Client: My target is a DUF4258 domain-containing protein from Bacillales. Its sequence is: MTTDKVLVVLKKSHELNKLKQAVTGEKGAIIAGRHTKERYSTRGYFENDISSCLLTGEIVEIKEGYNSRYKKTCRNLTVEGVDEDGNYIICIFSEISKRKNIYNVVTLMPPCDRKRFGKLVA

The starting design is an 81-residue minibinder: SKKKVKKRIKELAKDKDISEDNREYLEIMVGALADDDDDIEIFFNGRRYKGLEGFLLFGAENKDATDEDRRIFLRLLKEAQ

Backbone model:
Amino acid sequence: MTTDKVLVVLKKSHELNKLKQAVTGEKGAIIAGRHTKERYSTRGYFENDISSCLLTGEIVEIKEGYNSRYKKTCRNLTVEGVDEDGNYIICIFSEISKRKNIYNVVTLMPPCDRKRFGKLVA
Amino acid sequence: SKKKVKKRIKELAKDKDISEDNREYLEIMVGALADDDDDIEIFFNGRRYKGLEGFLLFGAENKDATDEDRRIFLRLLKEAQ
């Protein structure tokens, strides 16, 4: 494994740990709106599914993008993992404040989308 | 009223006399609360902080909040109720 690959792994592990701290409340917080919660509420798994995804998963993409809600450029972190039922799930977080470790949940792809995404992501 | 409090939050987020730390959180509140989505929440330490009142309470309960920050958020919270 090259030095560059080792550094990438360490950086992704660090960023994943920051997300875990925000979800557990050790440091930071998670913001979520009605649209995101409505996709979960039909399944009853919101917080548990996010936690399971972070504990079982890995960051597959970090990409900057303009966030119109917060009117600034944010890093968007895509995490692939497994929900509480063992189904593949994708969570996307926008880093709203690096210093305060605050993230906004952009998208959570629940198991009902699995026919399109879960097989491809697995 | 909630409308007056949201307007006040927007003004405070631009106030040079407000600490940088406090301004950052106020700016986050402006963004998060810009829509009329009263179901928007902060999740922290197993607790849920819903809507304008929830965001103000979260700010006031922050362990790193100064006495000034706490007074501002609690005053706004009282006005929003």

Where does it sit on the target?

Consultant: Its first strand pairs with the target strand around Ile30 and Ala32, and its second helix runs from target Arg99 and Lys100 toward Arg69. All structures and binding changes here are computed predictions, not measurements. Each candidate modifies the baseline, the best design so far.

Client: How do the binder replacements Asp21 to Ser, Glu41 to Thr and Phe43 to Leu change affinity?

Consultant: They probably lower it. Salt bridges to target Arg99, Lys100 and Lys37 become hydrogen bonds, and the leucine misses target Phe46. Weaker charge pairing may be responsible.

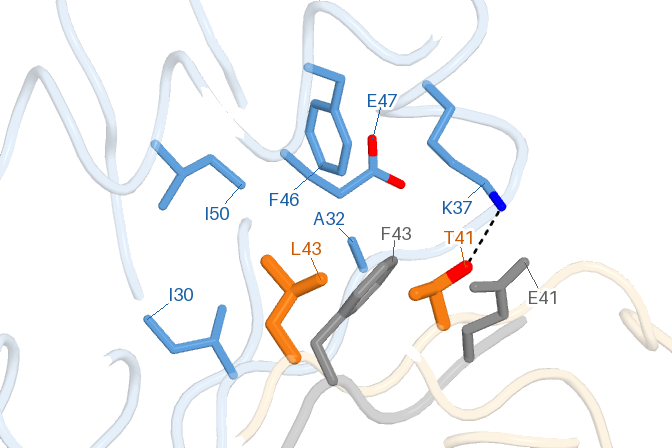
Phe43 to Leu and Glu41 to Thr near target Ile30, Lys37 and Glu47, with old side chains gray, new ones orange and target residues blue. The close-ups each come from a single predicted structure, whose polar contacts are dashed; the description keeps to bonds found in a majority of the models.

Client: Should I expect Tyr25 to Arg, Ile40 to Leu and Ile42 to Phe to boost binding?

Consultant: No, expect a steep decline. The binder, whose Ile40 lay against target Ile31 and Gly33, can no longer be placed reliably, so contacts cannot tell us why.

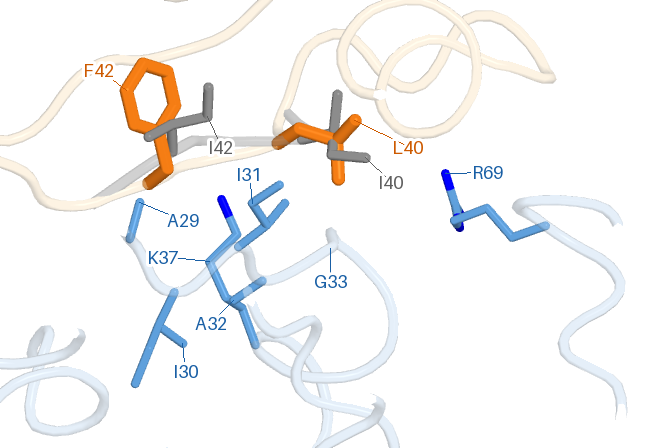
Ile40 to Leu and Ile42 to Phe beside target Ala29 through Gly33.

Client: True or false: Ala34 to Gln, Phe43 to Leu and Phe44 to His would cost some binding.

Consultant: False; predicted binding improves, and this becomes the baseline. Binder Phe44 rested on target Gly25 and Ala29, whereas histidine hydrogen-bonds to the backbone of target Ala22, Gly25 and Gly28. Binder Gln34 adds a bond to target Arg69's backbone, and binder Leu43 preserves the strand pairing. Exposed backbone plausibly suits these polar partners.

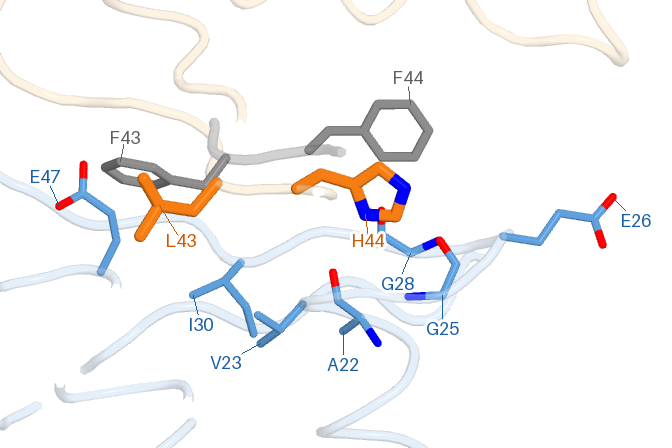
Phe43 to Leu and Phe44 to His near target Ala22, Gly25, Gly28 and Ile30.

Client: What is the net effect of Gly31 to Tyr, Asp37 to Glu, His44 to Leu and Phe58 to Ile?

Consultant: A large predicted loss. Leucine cannot make histidine's side-chain hydrogen bonds, a possible cause, and binder position 58 leaves target Ala29. The tyrosine gains packing and the glutamate pairs with target Arg69, apparently without compensating.

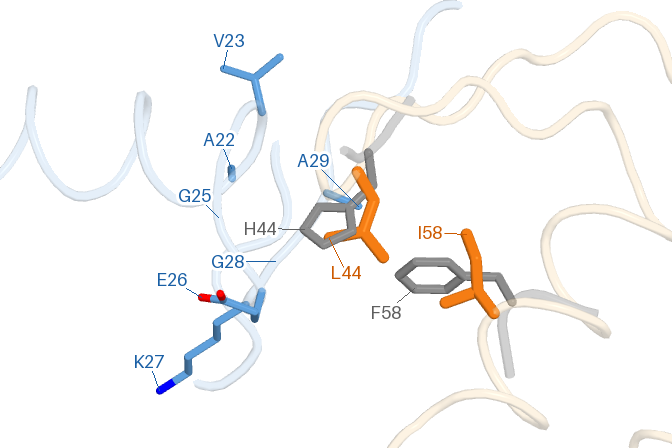
His44 to Leu and Phe58 to Ile near target Gly25, Gly28 and Ala29.

Client: How do Gly31 to Tyr, Arg48 to Val and Ala60 to Val change affinity?

Consultant: They probably leave it unchanged, so the baseline stays. The tyrosine lies against target Arg69, Tyr70 and Lys71, and removing the arginine takes a like charge away from target Lys37. Lost contacts with target Phe46 and Thr24 may offset that.

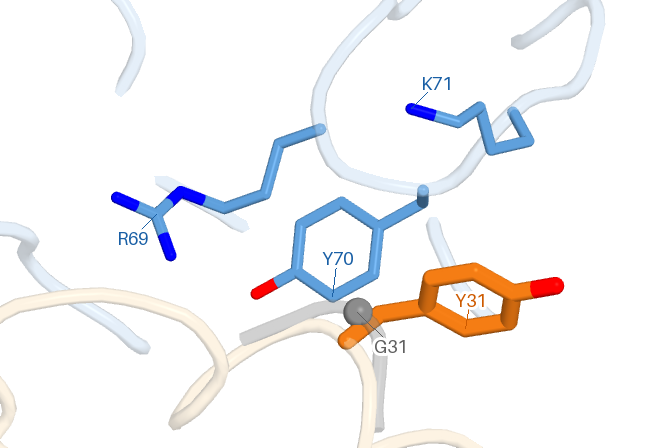
Gly31 to Tyr beside target Arg69, Tyr70 and Lys71.

Client: Should I expect a boost from Leu26 to Ala, Gly31 to Tyr and Leu57 to Tyr?

Consultant: No, expect about the same binding, and keep the baseline. The new Tyr31 covers the same patch, but the backbone bond to target Arg69 is gone. The other two positions make no lasting target contact.

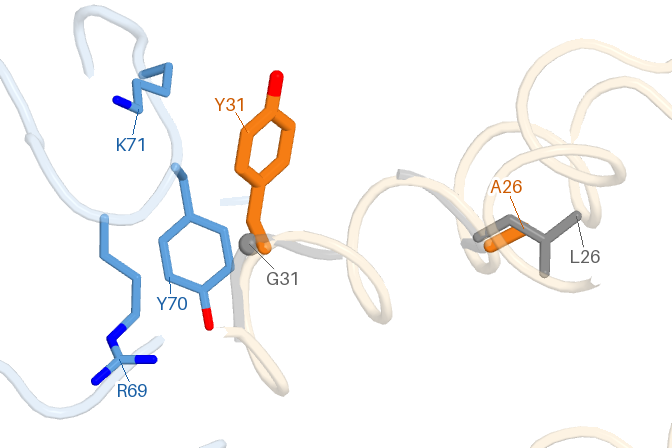
Gly31 to Tyr and Leu26 to Ala, with target Arg69, Tyr70 and Lys71.

Client: True or false: Gly31 to Tyr, Ile40 to Ala, Glu41 to Thr and Asn62 to Ala would weaken binding.

Consultant: False; a gain is predicted, and all four carry forward. Binder Tyr31 has both its packing and its backbone bond to target Arg69. The smaller Ala40 withdraws from target Ile31, and the threonine hydrogen-bonds to target Lys37 in place of a salt bridge. Earlier candidates with this tyrosine show no gain, so it cannot take sole credit.

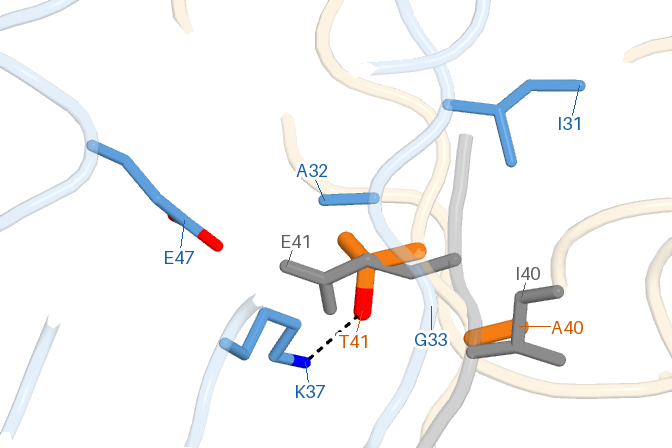
Glu41 to Thr and Ile40 to Ala near target Ile31, Ala32 and Lys37.

Client: What is the net effect of giving this baseline Glu20 to Trp, Gln34 to Asn and Leu43 to Arg?

Consultant: No net effect is predicted, so none is kept. Tryptophan trades a salt bridge with target Arg99 for packing, and the shorter asparagine hardly reaches target Arg69. The arginine retains backbone pairing with target Ile30, which may help explain the tolerance.

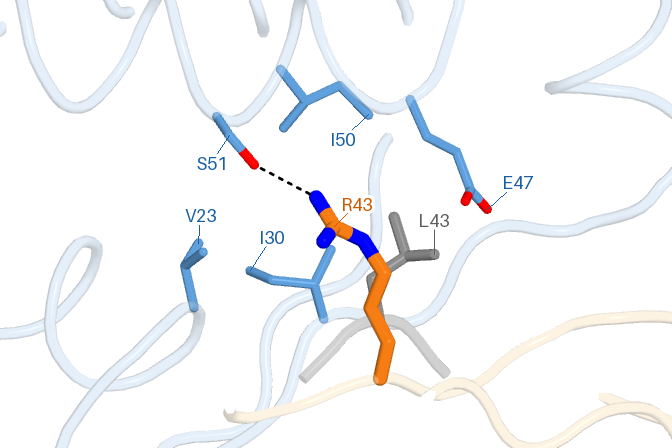
Leu43 to Arg near target Ile30, Glu47 and Ile50.

Client: How do Leu33 to Met, Asp39 to Ile and Ala40 to Gly change affinity?

Consultant: They probably lower it sharply. Isoleucine cannot replace aspartate's salt bridge to target Arg34, and the loop's contacts rearrange, while binder Tyr31 and Gln34 lose backbone bonds to target Arg69. Glycine may also loosen the loop.

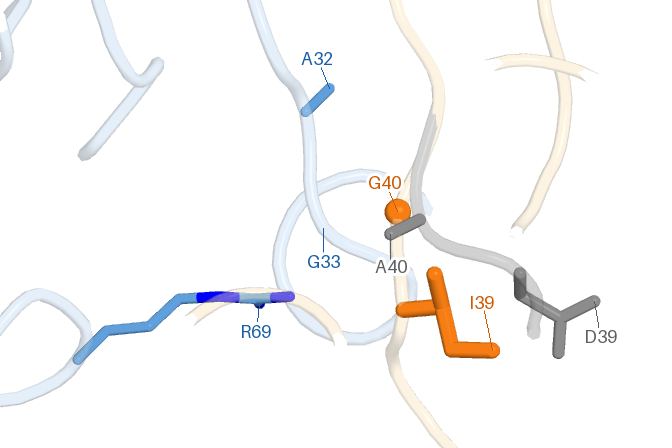
Asp39 to Ile and Ala40 to Gly near target Ala32, Gly33 and Arg69, with the old binder overlaid on the new pose.

Client: Should I expect Leu43 to Met, Asn45 to Tyr and Phe55 to Trp to strengthen binding?

Consultant: No, expect a large drop. All three keep similar contacts, so the cause is unclear. Extra bulk might shift the binder, since backbone bonds to target Arg69 disappear elsewhere.

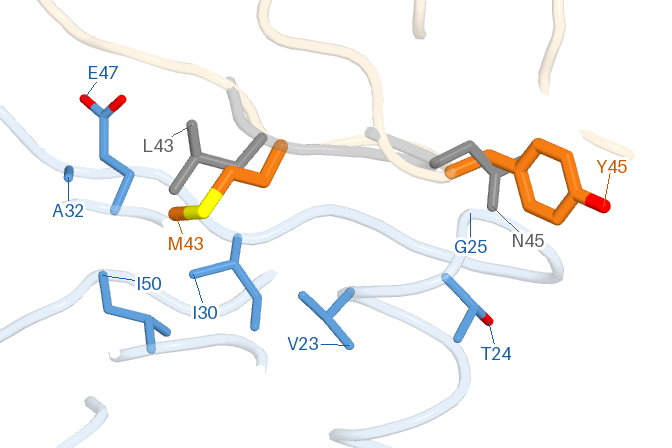
Leu43 to Met and Asn45 to Tyr near target Val23, Thr24, Ile30 and Ile50.

Client: True or false: Tyr25 to Gly, Leu33 to Val and Asp37 to Lys would cost binding.

Consultant: True; the predicted loss is large. Binder Asp37 paired with target Arg34 and Arg69, which would tend to repel lysine. Glycine gives up tyrosine's packing against target Lys100 and Ile102 and may destabilize the helix.

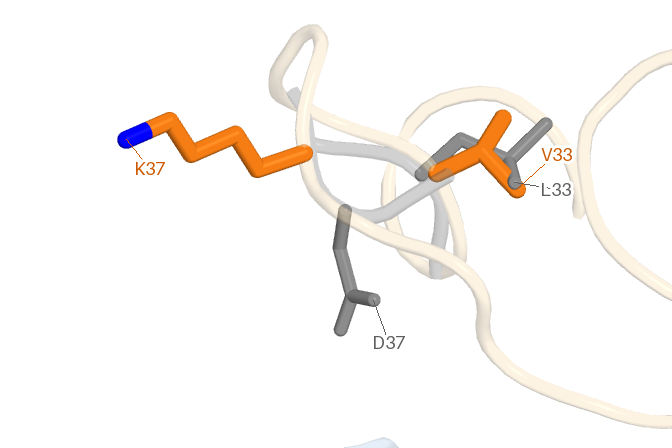
Asp37 to Lys and Leu33 to Val, with the old binder overlaid on the new pose and no target residue close enough to draw.

Client: What is the net effect of Glu24 to Gln, Ala40 to Tyr and Arg48 to Ser?

Consultant: A net loss in modelled binding. The tyrosine adds contacts with target Ile31 through Gly33 and Arg69, but the other replacements remove salt bridges to target Arg99 and Glu47. Those may matter more than the added packing.

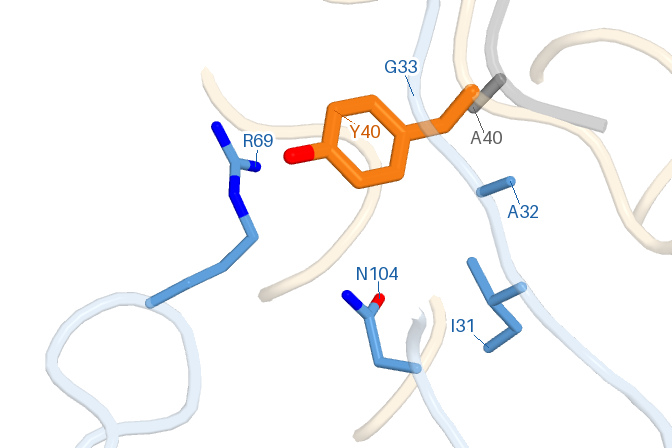
Ala40 to Tyr near target Ile31, Ala32, Gly33 and Arg69.

Client: How do Glu24 to Arg, Gln34 to Arg and Ala40 to Asp change affinity?

Consultant: They probably reduce it greatly. Binder position 24 leaves target Ser97, Arg99 and Lys100, consistent with charge repulsion. Position 34 loses its hydrogen bonds to target Arg69, although the new aspartate forms a salt bridge there.

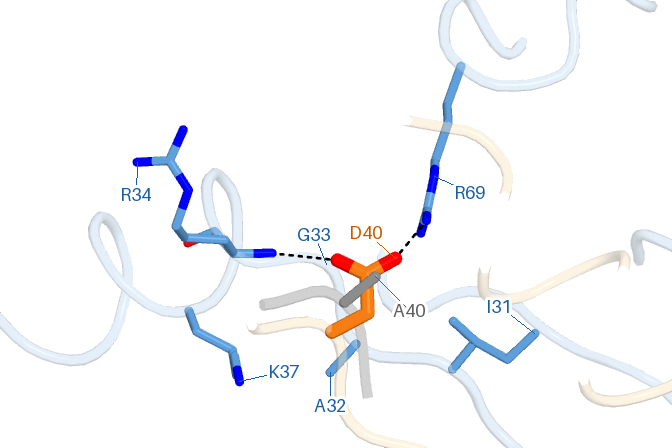
Ala40 to Asp near target Arg34, Lys37 and Arg69.

Client: Should I expect a boost from Ile28 to Thr, Asp37 to Tyr and Leu43 to Val?

Consultant: No, expect much weaker binding. The tyrosine still touches target Arg34 but forfeits both of aspartate's salt bridges, a plausible cause. Threonine offers target Ile96 a less hydrophobic partner, and valine keeps the backbone pairing with target Ile30 but not the packing.

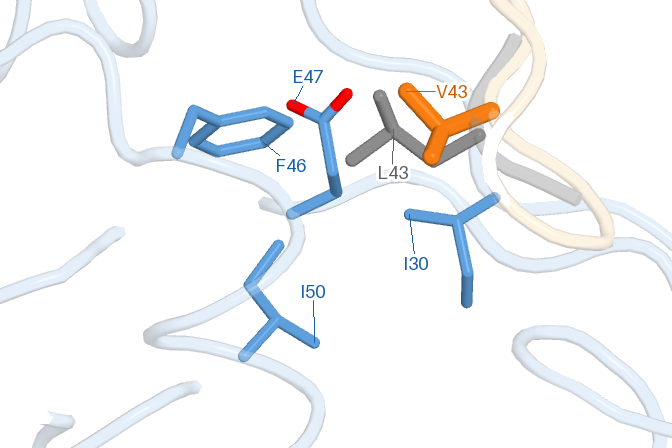
Leu43 to Val near target Ile30, Phe46 and Glu47.

Client: True or false: Met29 to Ile, Asp39 to Glu and Phe58 to Ile would reduce binding.

Consultant: False; computed binding rises, giving a new baseline. The glutamate still lies against target Arg34, though without the salt bridge, and neither isoleucine steadily touches the target. Binder Asp37, Thr41 and Leu43 gain packing, so the binder may settle differently, but the contacts offer no clear explanation.

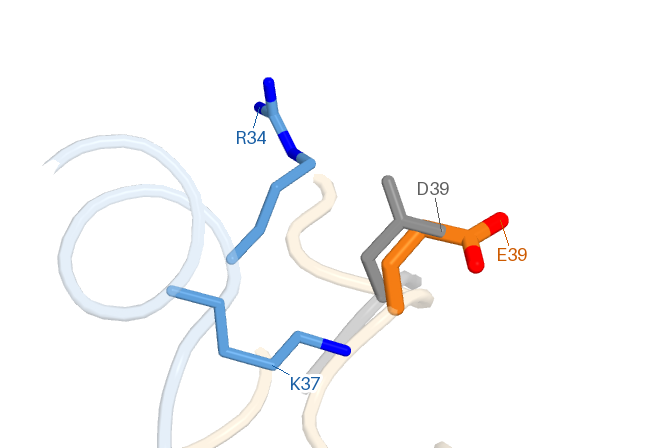
Asp39 to Glu beside target Arg34 and Lys37.

Client: What is the net effect of Glu20 to Met, Glu24 to Asn, Thr41 to Ile and His44 to Val?

Consultant: A predicted loss. Asparagine gives up the salt bridge to target Arg99, isoleucine the hydrogen bond to target Lys37, and valine the one to target Gly28. Any of these polar losses could contribute.

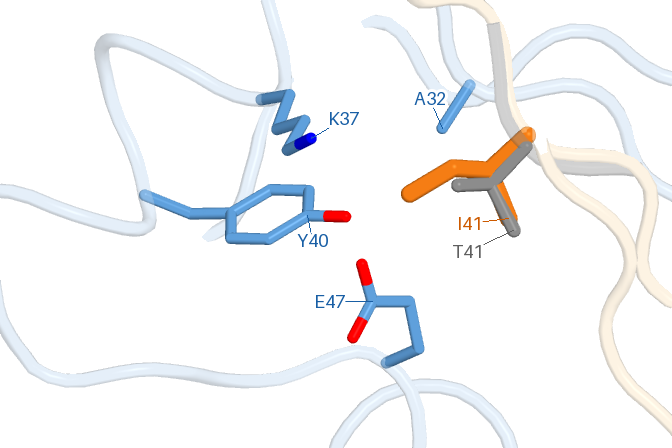
Thr41 to Ile near target Ala32, Lys37 and Glu47.

Client: How do Glu24 to Arg, Asp37 to Tyr and Glu39 to Tyr change affinity?

Consultant: It probably falls a long way. Binder position 39 keeps its contacts, but positions 24 and 37 lose salt bridges to target Arg99 and Arg69. Removing three acids seems a poor match for this basic surface.

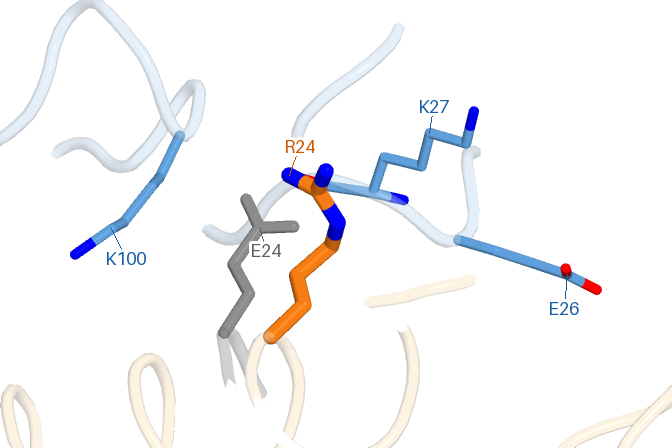
Glu24 to Arg near target Glu26, Lys27 and Lys100, with the old binder overlaid on the new pose.

Client: Should I expect Tyr25 to Glu, Thr41 to Val and Lys63 to Phe to boost binding?

Consultant: No, expect a severe decline. Valine resembles threonine but lacks the hydroxyl for bonding to target Lys37. The glutamate loses tyrosine's contact with target Ile102, and phenylalanine trades a salt bridge with target Glu26 for contacts with target Lys100 and Ile102. Their individual effects cannot be separated.

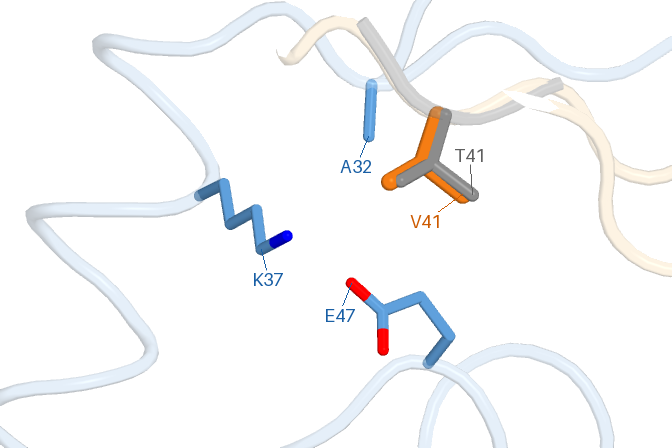
Thr41 to Val near target Ala32, Lys37 and Glu47.

Client: Which design is best overall?

Consultant: The current baseline, predicted to bind far better than the start. It carries Ile29, Tyr31, Gln34, Glu39, Ala40, Thr41, Leu43, His44, Ile58 and Ala62: SKKKVKKRIKELAKDKDISEDNREYLEIIVYALQDDDDEATILHNGRRYKGLEGFLLIGAEAKDATDEDRRIFLRLLKEAQ

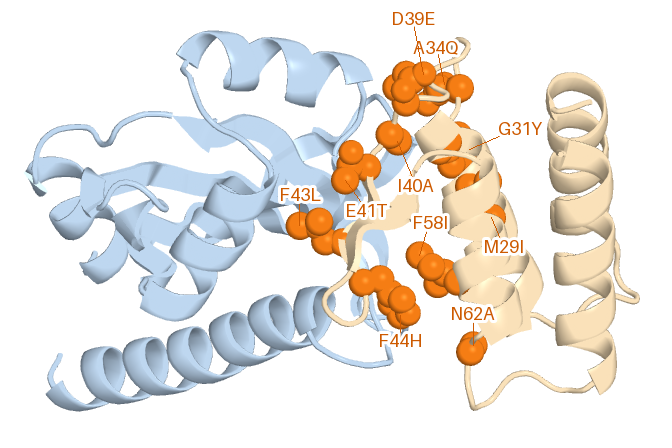
The final complex, with the target pale blue, the binder pale orange and side chains that differ from the start as orange spheres.

Client: What does this target want from a binder?

Consultant: The predictions favor a paired strand flanked by acidic and polar contacts, though replacements come in groups, so each preference is an inference. Binder positions 41 and 43 pair with the backbone of target Ala32 and Ile30. A hydrogen-bonding side chain at 41 suits target Lys37, leucine fits at 43, and histidine at 44 suits the backbone around target Gly28.

Acids are favored at binder positions 21 and 24, facing target Arg99, and at 37 and 39, near target Arg69 and Arg34. Binder Tyr31 and Gln34 hold target Arg69, while binder Tyr25, Ile28 and Phe55 supply aromatic or hydrophobic packing against target Ile102, Ile96 and Ile31, respectively.

The predictions disfavor removing or reversing those acids, putting nonpolar side chains at binder positions 41 or 44, and introducing glycine at 25 or 40. Extra packing appears to be a poor trade for the salt bridges at 24 and 37.